Client: The target is a helix-turn-helix domain protein from Bacteroidota.

Target sequence: MERIENNSDYYIALSKIESFIARGFDNLSVKETKELETLSLLVEQFETDKYPMPMQASITDVLQNIMHEKKMNKSQLSAFLEIPNSTLSSILNGKKKINMGIAKKLHSKLHIDGNLILETV

Starting binder: MSEKLMKRFNKLLAIANEFQELRYKALDKGDHKSYLKYLIEYLKSYRKTYKAYPKLMEAAKKEQ

Computed backbone of the complex, before any changes:
Amino acid sequence: MERIENNSDYYIALSKIESFIARGFDNLSVKETKELETLSLLVEQFETDKYPMPMQASITDVLQNIMHEKKMNKSQLSAFLEIPNSTLSSILNGKKKINMGIAKKLHSKLHIDGNLILETV
Amino acid sequence: MSEKLMKRFNKLLAIANEFQELRYKALDKGDHKSYLKYLIEYLKSYRKTYKAYPKLMEAAKKEQ
Repeated sequence: MERIENNSDYYIALSKIESFIARGFDNLSVKETKELETLSLLVEQFETDKYPMPMQASITDVLQNIMHEKKMNKSQLSAFLEIPNSTLSSILNGKKKINMGIAKKLHSKLHIDGNLILETV
Repeated sequence: MSEKLMKRFNKLLAIANEFQELRYKALDKGDHKSYLKYLIEYLKSYRKTYKAYPKLMEAAKKEQ
């Protein structure tokens, strides 16, 4: 399996992972160990995309990842969010003084998880 | 907010974060076997964490 594109692929990958675990790590061939790793990384990507949550990430980390993925700088991101550049800089510097208006823009325009936003408001 | 649900969510997050830290420490040491084992444990903890997430959101909405 080279990609997980839907829930069916996801459950197939989980089933294969669980069958490898049930046999025991020490009982896997080199090929089977590589397949287990490949499936596990695919599952990680799918779960992170489908169920984003504040693991070790702060609102700052999420925004920095978005800028990297979308190839935006701070000025481009602040324009997209329709907030002042200085406001975005303050948020990125860890000064968690976002108001409800900014929180709504983060959620609606970037689809940032509502739980993460509630933790920072 | 239900303080009990928040404490459970934070505990599950801490467990997942611990396995993630162990995963990358194993990678830095070149210990690929441990890396894979910790990746598996991280994913198990991640799934438990996101199952708790909708319950926390629903409780937070009710308490507003």

Consultant: All structures and outcomes here are computed predictions about the interface, not measurements.

Client: Binder K33 forms a salt bridge with target D26. Does K33R improve affinity?

Consultant: No, predicted affinity is steady. Arginine keeps the bridge, suggesting either positive side chain serves, though the binder shifts and loses contact with target M55.

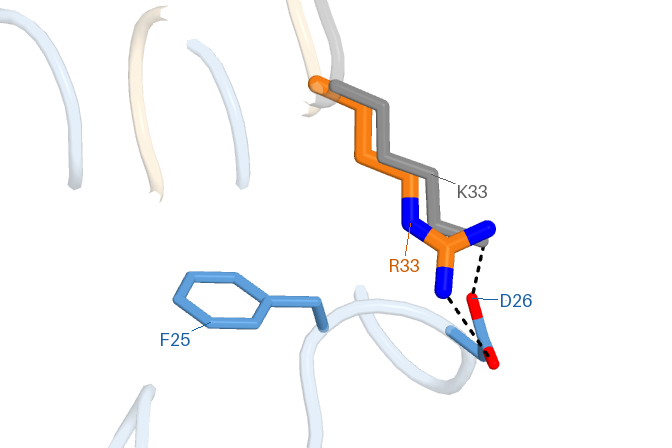
K33R beside target F25 and D26, with the old side chain gray, the new one orange and target residues blue. Only one of the repeated predictions is pictured each time, with dashes for its possible hydrogen bonds; the text goes by what most predictions agree on, which may be fewer bonds.

Client: Binder L39 rests against target S40 and L41. Does L39F retain, exceed or fall short of the starting design's binding?

Consultant: It is predicted to retain it. The ring also reaches target E44, but losses at binder I40 and Y50 may cancel that gain. The starting design remains the incumbent.

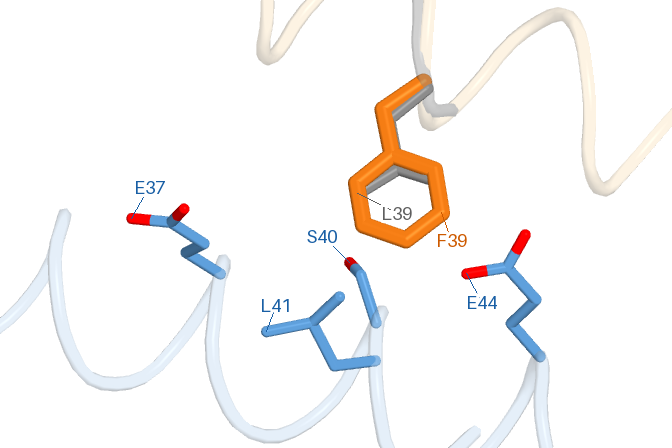
L39F with target E37, S40, L41 and E44.

Client: Binder E3 has no stable target contact. Would E3F be preferred over the incumbent?

Consultant: Yes, it is predicted to bind better and becomes the incumbent. The binder shifts, its F3 meeting target K70 and its S2 meeting target E69. The ring probably suits lysine's hydrocarbon stretch.

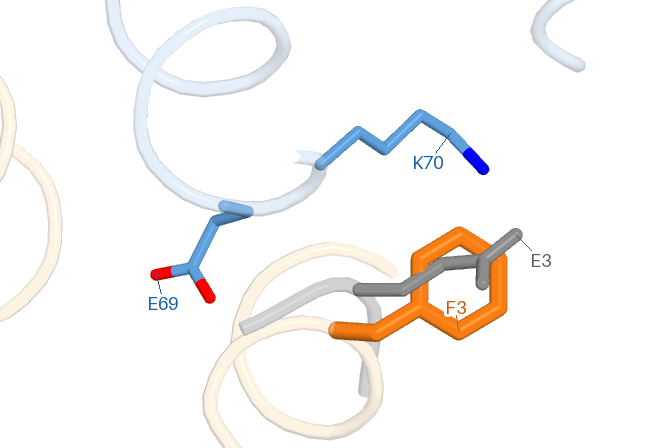
E3F near target E69 and K70.

Client: Binder H32 hydrogen-bonds to target E37. Does H32I improve affinity?

Consultant: No, predicted affinity drops. Isoleucine cannot make that bond and finds no lasting partner, a likely cause. The binder also moves, separating its F3 from target K70.

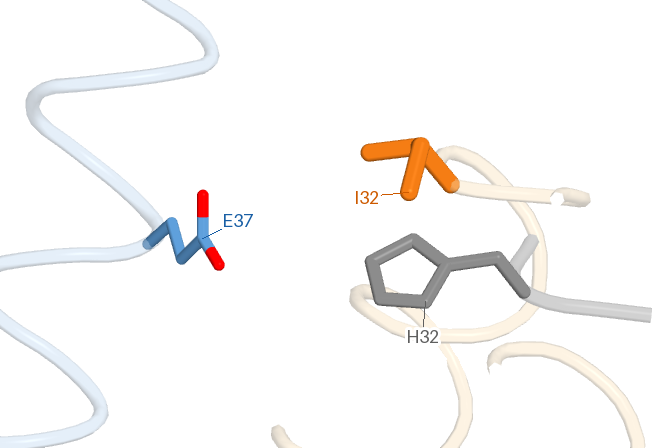
H32I beside target E37.

Client: Binder F3 touches target K70; I40 touches target I21, F25 and L36; L43, target S40 and E44; and E63, target H68. How does F3A+I40S+L43P+E63H compare with the incumbent?

Consultant: Its predicted binding falls far short, and no reliable bound arrangement emerges. Lost hydrophobic bulk and a proline within the second helix are plausible causes, but cannot be separated.

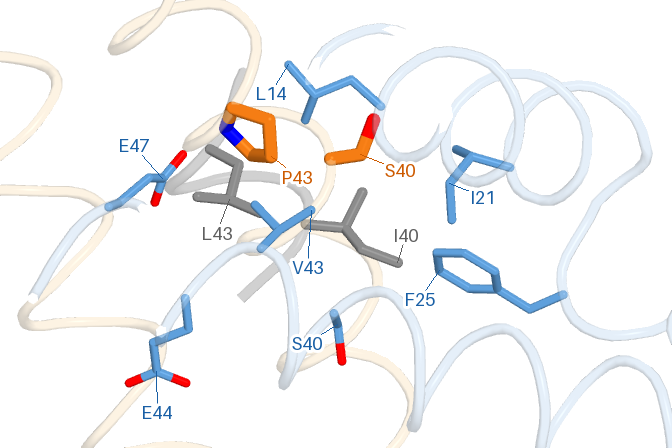
I40S and L43P with target I21, F25, S40 and E44.

Client: Binder F9 lacks a steady partner, Y35 grazes target E37 and L41, K37 meets target F25, and L56 meets target N65. Would F9Y+Y35E+K37T+L56F be preferred?

Consultant: No, the incumbent is predicted to bind better. Binder Y9 hydrogen-bonds to target P54's backbone and touches Q56, while T37 keeps target F25. However, binder F56 loses contact, and E35 sits near target E37, where repulsion may contribute.

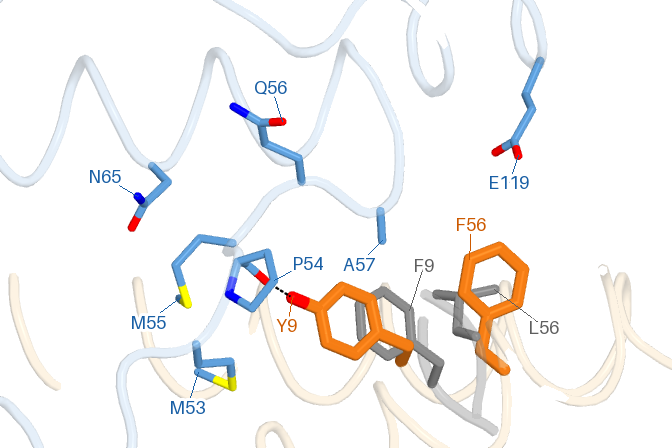
F9Y and L56F with target P54, Q56 and N65.

Client: Binder L39 contacts target S40 and L41, I40 sits on the target's I21, F25 and L36 patch, and L56 and A60 touch target N65. Does L39Y+I40M+L56H+A60L improve affinity?

Consultant: No, predicted affinity drops sharply. The mutant cannot be placed with confidence, so no contacts explain the result.

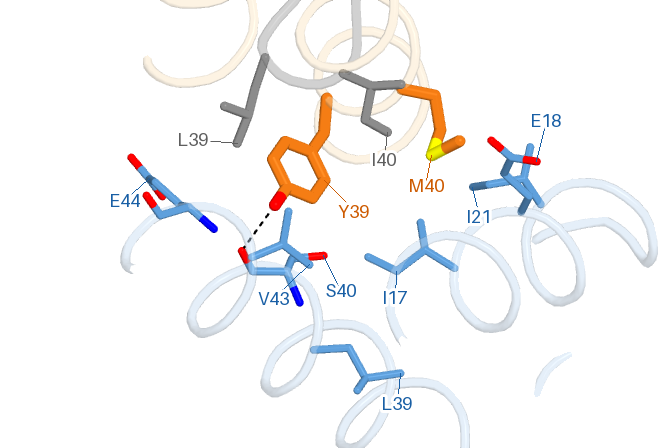
L39Y and I40M with target I21, S40 and E44.

Client: Besides those L39 and L56 contacts, binder K44 brushes target I21, while Y46 lies against target E47 and M53 and hydrogen-bonds to target Y51's backbone. Does L39H+K44W+Y46Q+L56N match, exceed or trail the incumbent?

Consultant: It trails far behind in predicted binding. Binder H39 hydrogen-bonds to target S40 and E44, and W44 covers target L14, I17, E18 and I21. Yet binder Q46 only skims target M53, and N56 disengages. Losing the tyrosine may outweigh the gains, though nothing isolates it.

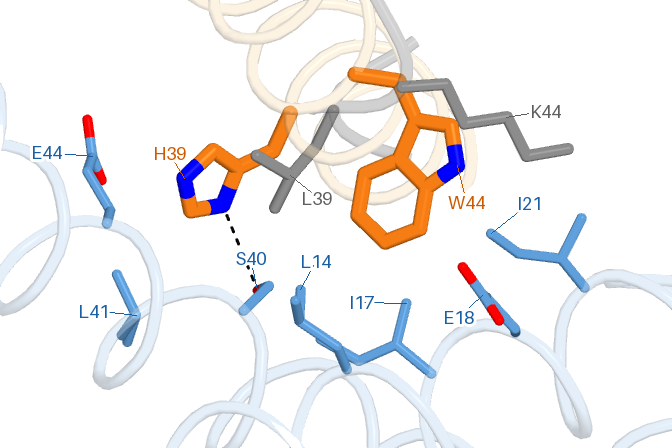
L39H and K44W with target L14, I21, S40 and E44.

Client: Binder L36 nestles against target F25, L36 and E37. Would L36M be preferred?

Consultant: No, the incumbent's computed binding is better. Methionine loses target F25, and the binder shifts, shedding contacts at its S2, F3 and I40. Branched leucine probably fits this patch more closely.

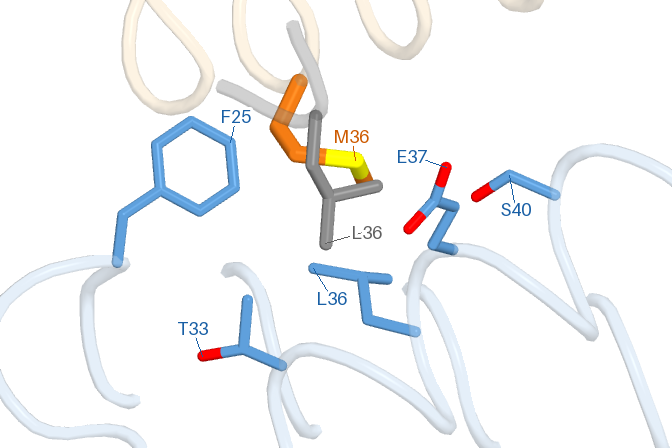
L36M with target F25, L36 and E37.

Client: Binder F9 still has no consistent contact. Does F9W improve affinity?

Consultant: No, predicted affinity is about the same, so F9 stays. The larger ring reaches target P54 and A57, but those contacts bring no evident benefit.

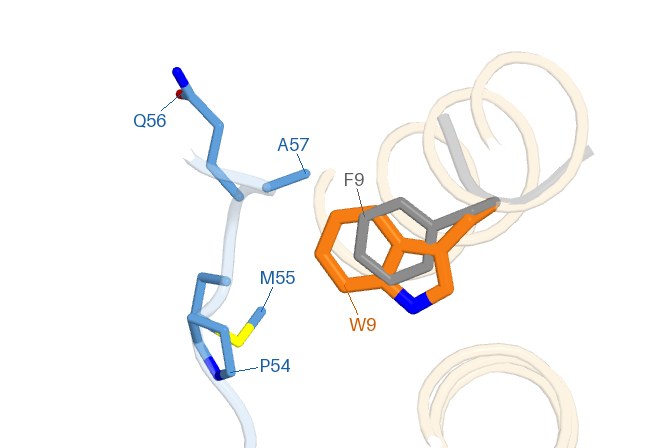
F9W beside target P54 and A57.

Client: Binder M6 touches target N65, A16 grazes target M55, and neither F9 nor D28 holds a contact. Does M6F+F9W+A16M+D28A retain, exceed or fall short of the incumbent's binding?

Consultant: It is predicted to exceed it, and all four substitutions carry forward. Binder F6 spans target A57, D61, V62 and N65; W9 meets target P54 and A57; M16 meets target M53 and M55; and binder A28 remains unengaged. Binder F3 trades target K70 for Q64 and N65. Broader nonpolar packing along the first helix probably helps.

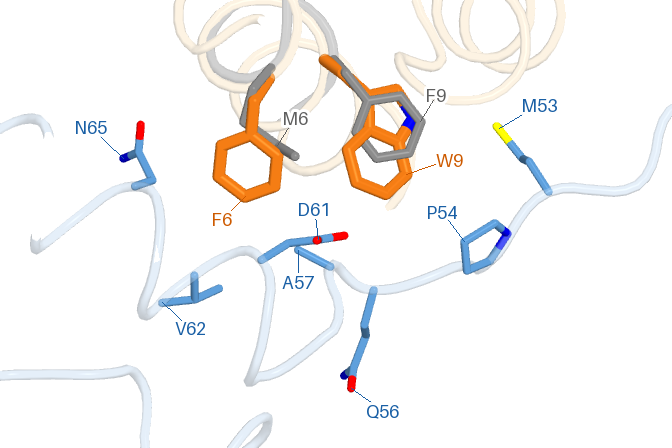
M6F and F9W with target P54, A57, D61, V62 and N65.

Client: Binder L36 still contacts target F25, L36 and E37. Would L36S be preferred over the new incumbent?

Consultant: No, the incumbent is expected to bind better. Serine scarcely reaches target T33, L36 and E37, and the binder shifts. Together with the methionine result, this suggests both bulk and shape matter.

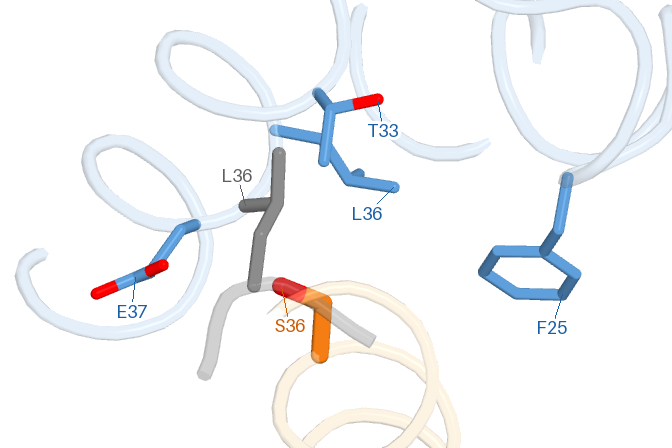
L36S with target F25, T33, L36 and E37.

Client: Binder F6 lies across target A57, D61, V62 and N65. Does reverting it with F6M improve affinity?

Consultant: No, modelled affinity drops. Methionine keeps only target V62 and N65, and binder F3 loses target Q64 and H68. This isolates a contribution from F6, probably through its broad ring.

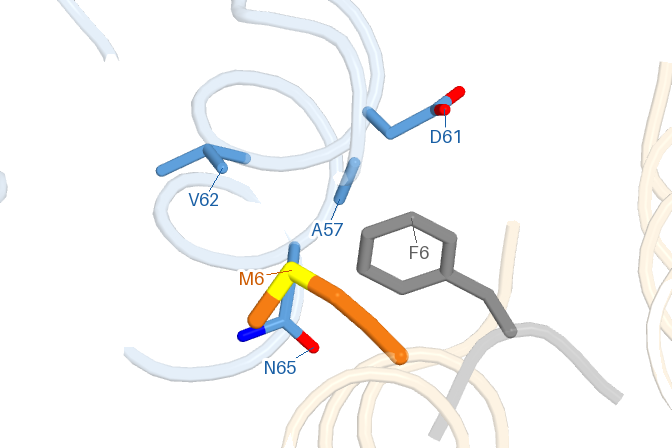
F6M with target A57, D61, V62 and N65.

Client: Binder Q20 lightly touches target E44. Does Q20R match, exceed or trail the incumbent?

Consultant: It exceeds it in predicted binding and is kept. Arginine merely brushes target M55, while binder M1 gains target Q64. Positive charge may suit the acidic surroundings, but these contacts do not clearly explain the gain.

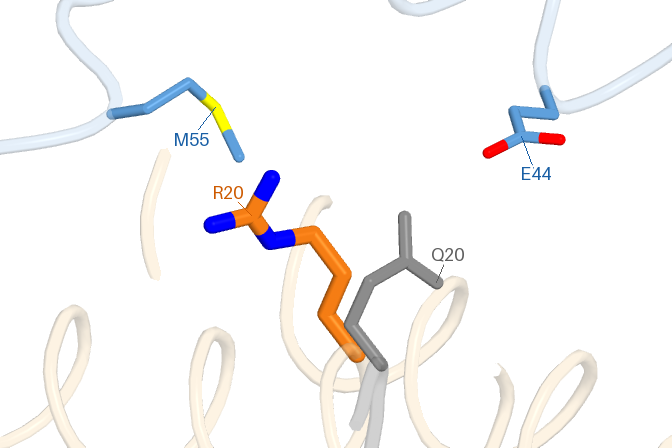
Q20R with target E44 and M55.

Client: Binder F3 contacts target Q64, N65 and H68; K44 skims target E18 and I21; R47 forms a salt bridge with target E47; and Y53 touches target M53 and P54. Would F3L+K44F+R47I+Y53I be preferred?

Consultant: No, the incumbent is predicted to bind far better. Binder F44 gains packing against target L14, I17 and E18, but L3 disengages, I47 exchanges the bridge for contact with target Y51, and I53 keeps only target P54. The combined losses probably dominate.

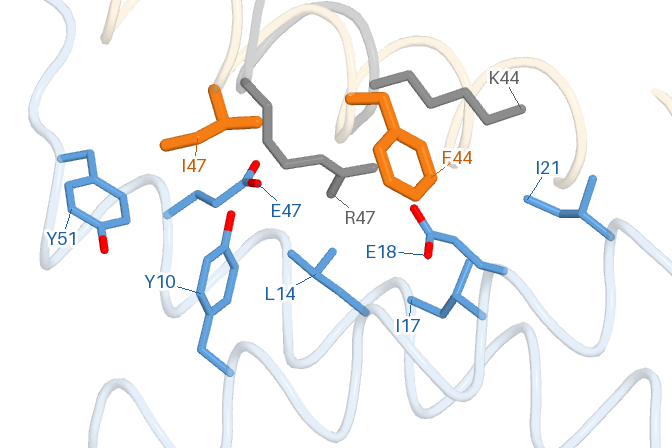
R47I and K44F with target L14, E18, E47 and Y51.

Client: Binder L39 still rests on target S40 and L41. Does L39F improve affinity in this background?

Consultant: No, predicted affinity is steady, so leucine stays. The ring again adds target E44, perhaps offset by binder L36 and I40 both losing target L36.

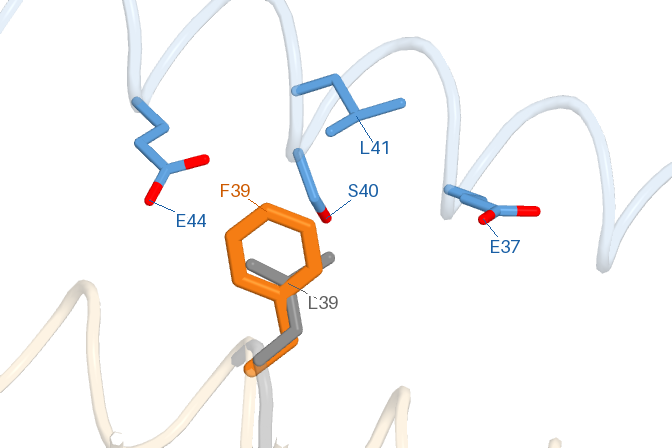
L39F beside target E37, S40, L41 and E44.

Client: Which design is best overall?

Consultant: The one carrying E3F+M6F+F9W+A16M+Q20R+D28A, which has a confidently modelled interface and is predicted to bind far better than the start.

Final binder: MSFKLFKRWNKLLAIMNEFRELRYKALAKGDHKSYLKYLIEYLKSYRKTYKAYPKLMEAAKKEQ

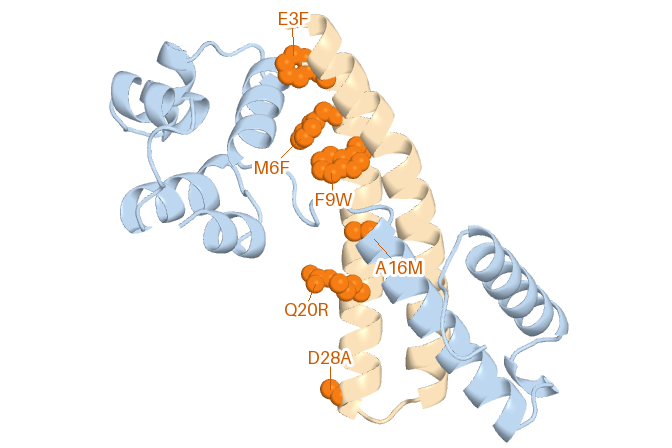
The final complex, with the target pale blue, the binder pale orange and side chains that differ from the start as orange spheres.

Client: What does this target want from a binder?

Consultant: The predictions favor large nonpolar side chains along the binder's first helix, facing the target stretch from M53 to H68. Phenylalanines at binder positions 3 and 6 each have individual support, as does arginine at 20. Binder W9 and M16 add packing, but improve the design only as part of a group.

On the binder's second helix, they favor a hydrogen-bonding residue at 32 for target E37, and leucine at 36 for the patch around target F25. Lysine or arginine serves at 33, and leucine or phenylalanine at 39. Binder I40, L43, Y46, R47 and Y53 look worth preserving for their packing and polar bonds, though the evidence comes from combined substitutions.

They argue against shrinking these anchors and, more tentatively, against proline within a helix or an acidic residue facing target E37. Added bulk brings no predicted gain in mutants that also give up the second helix's established contacts.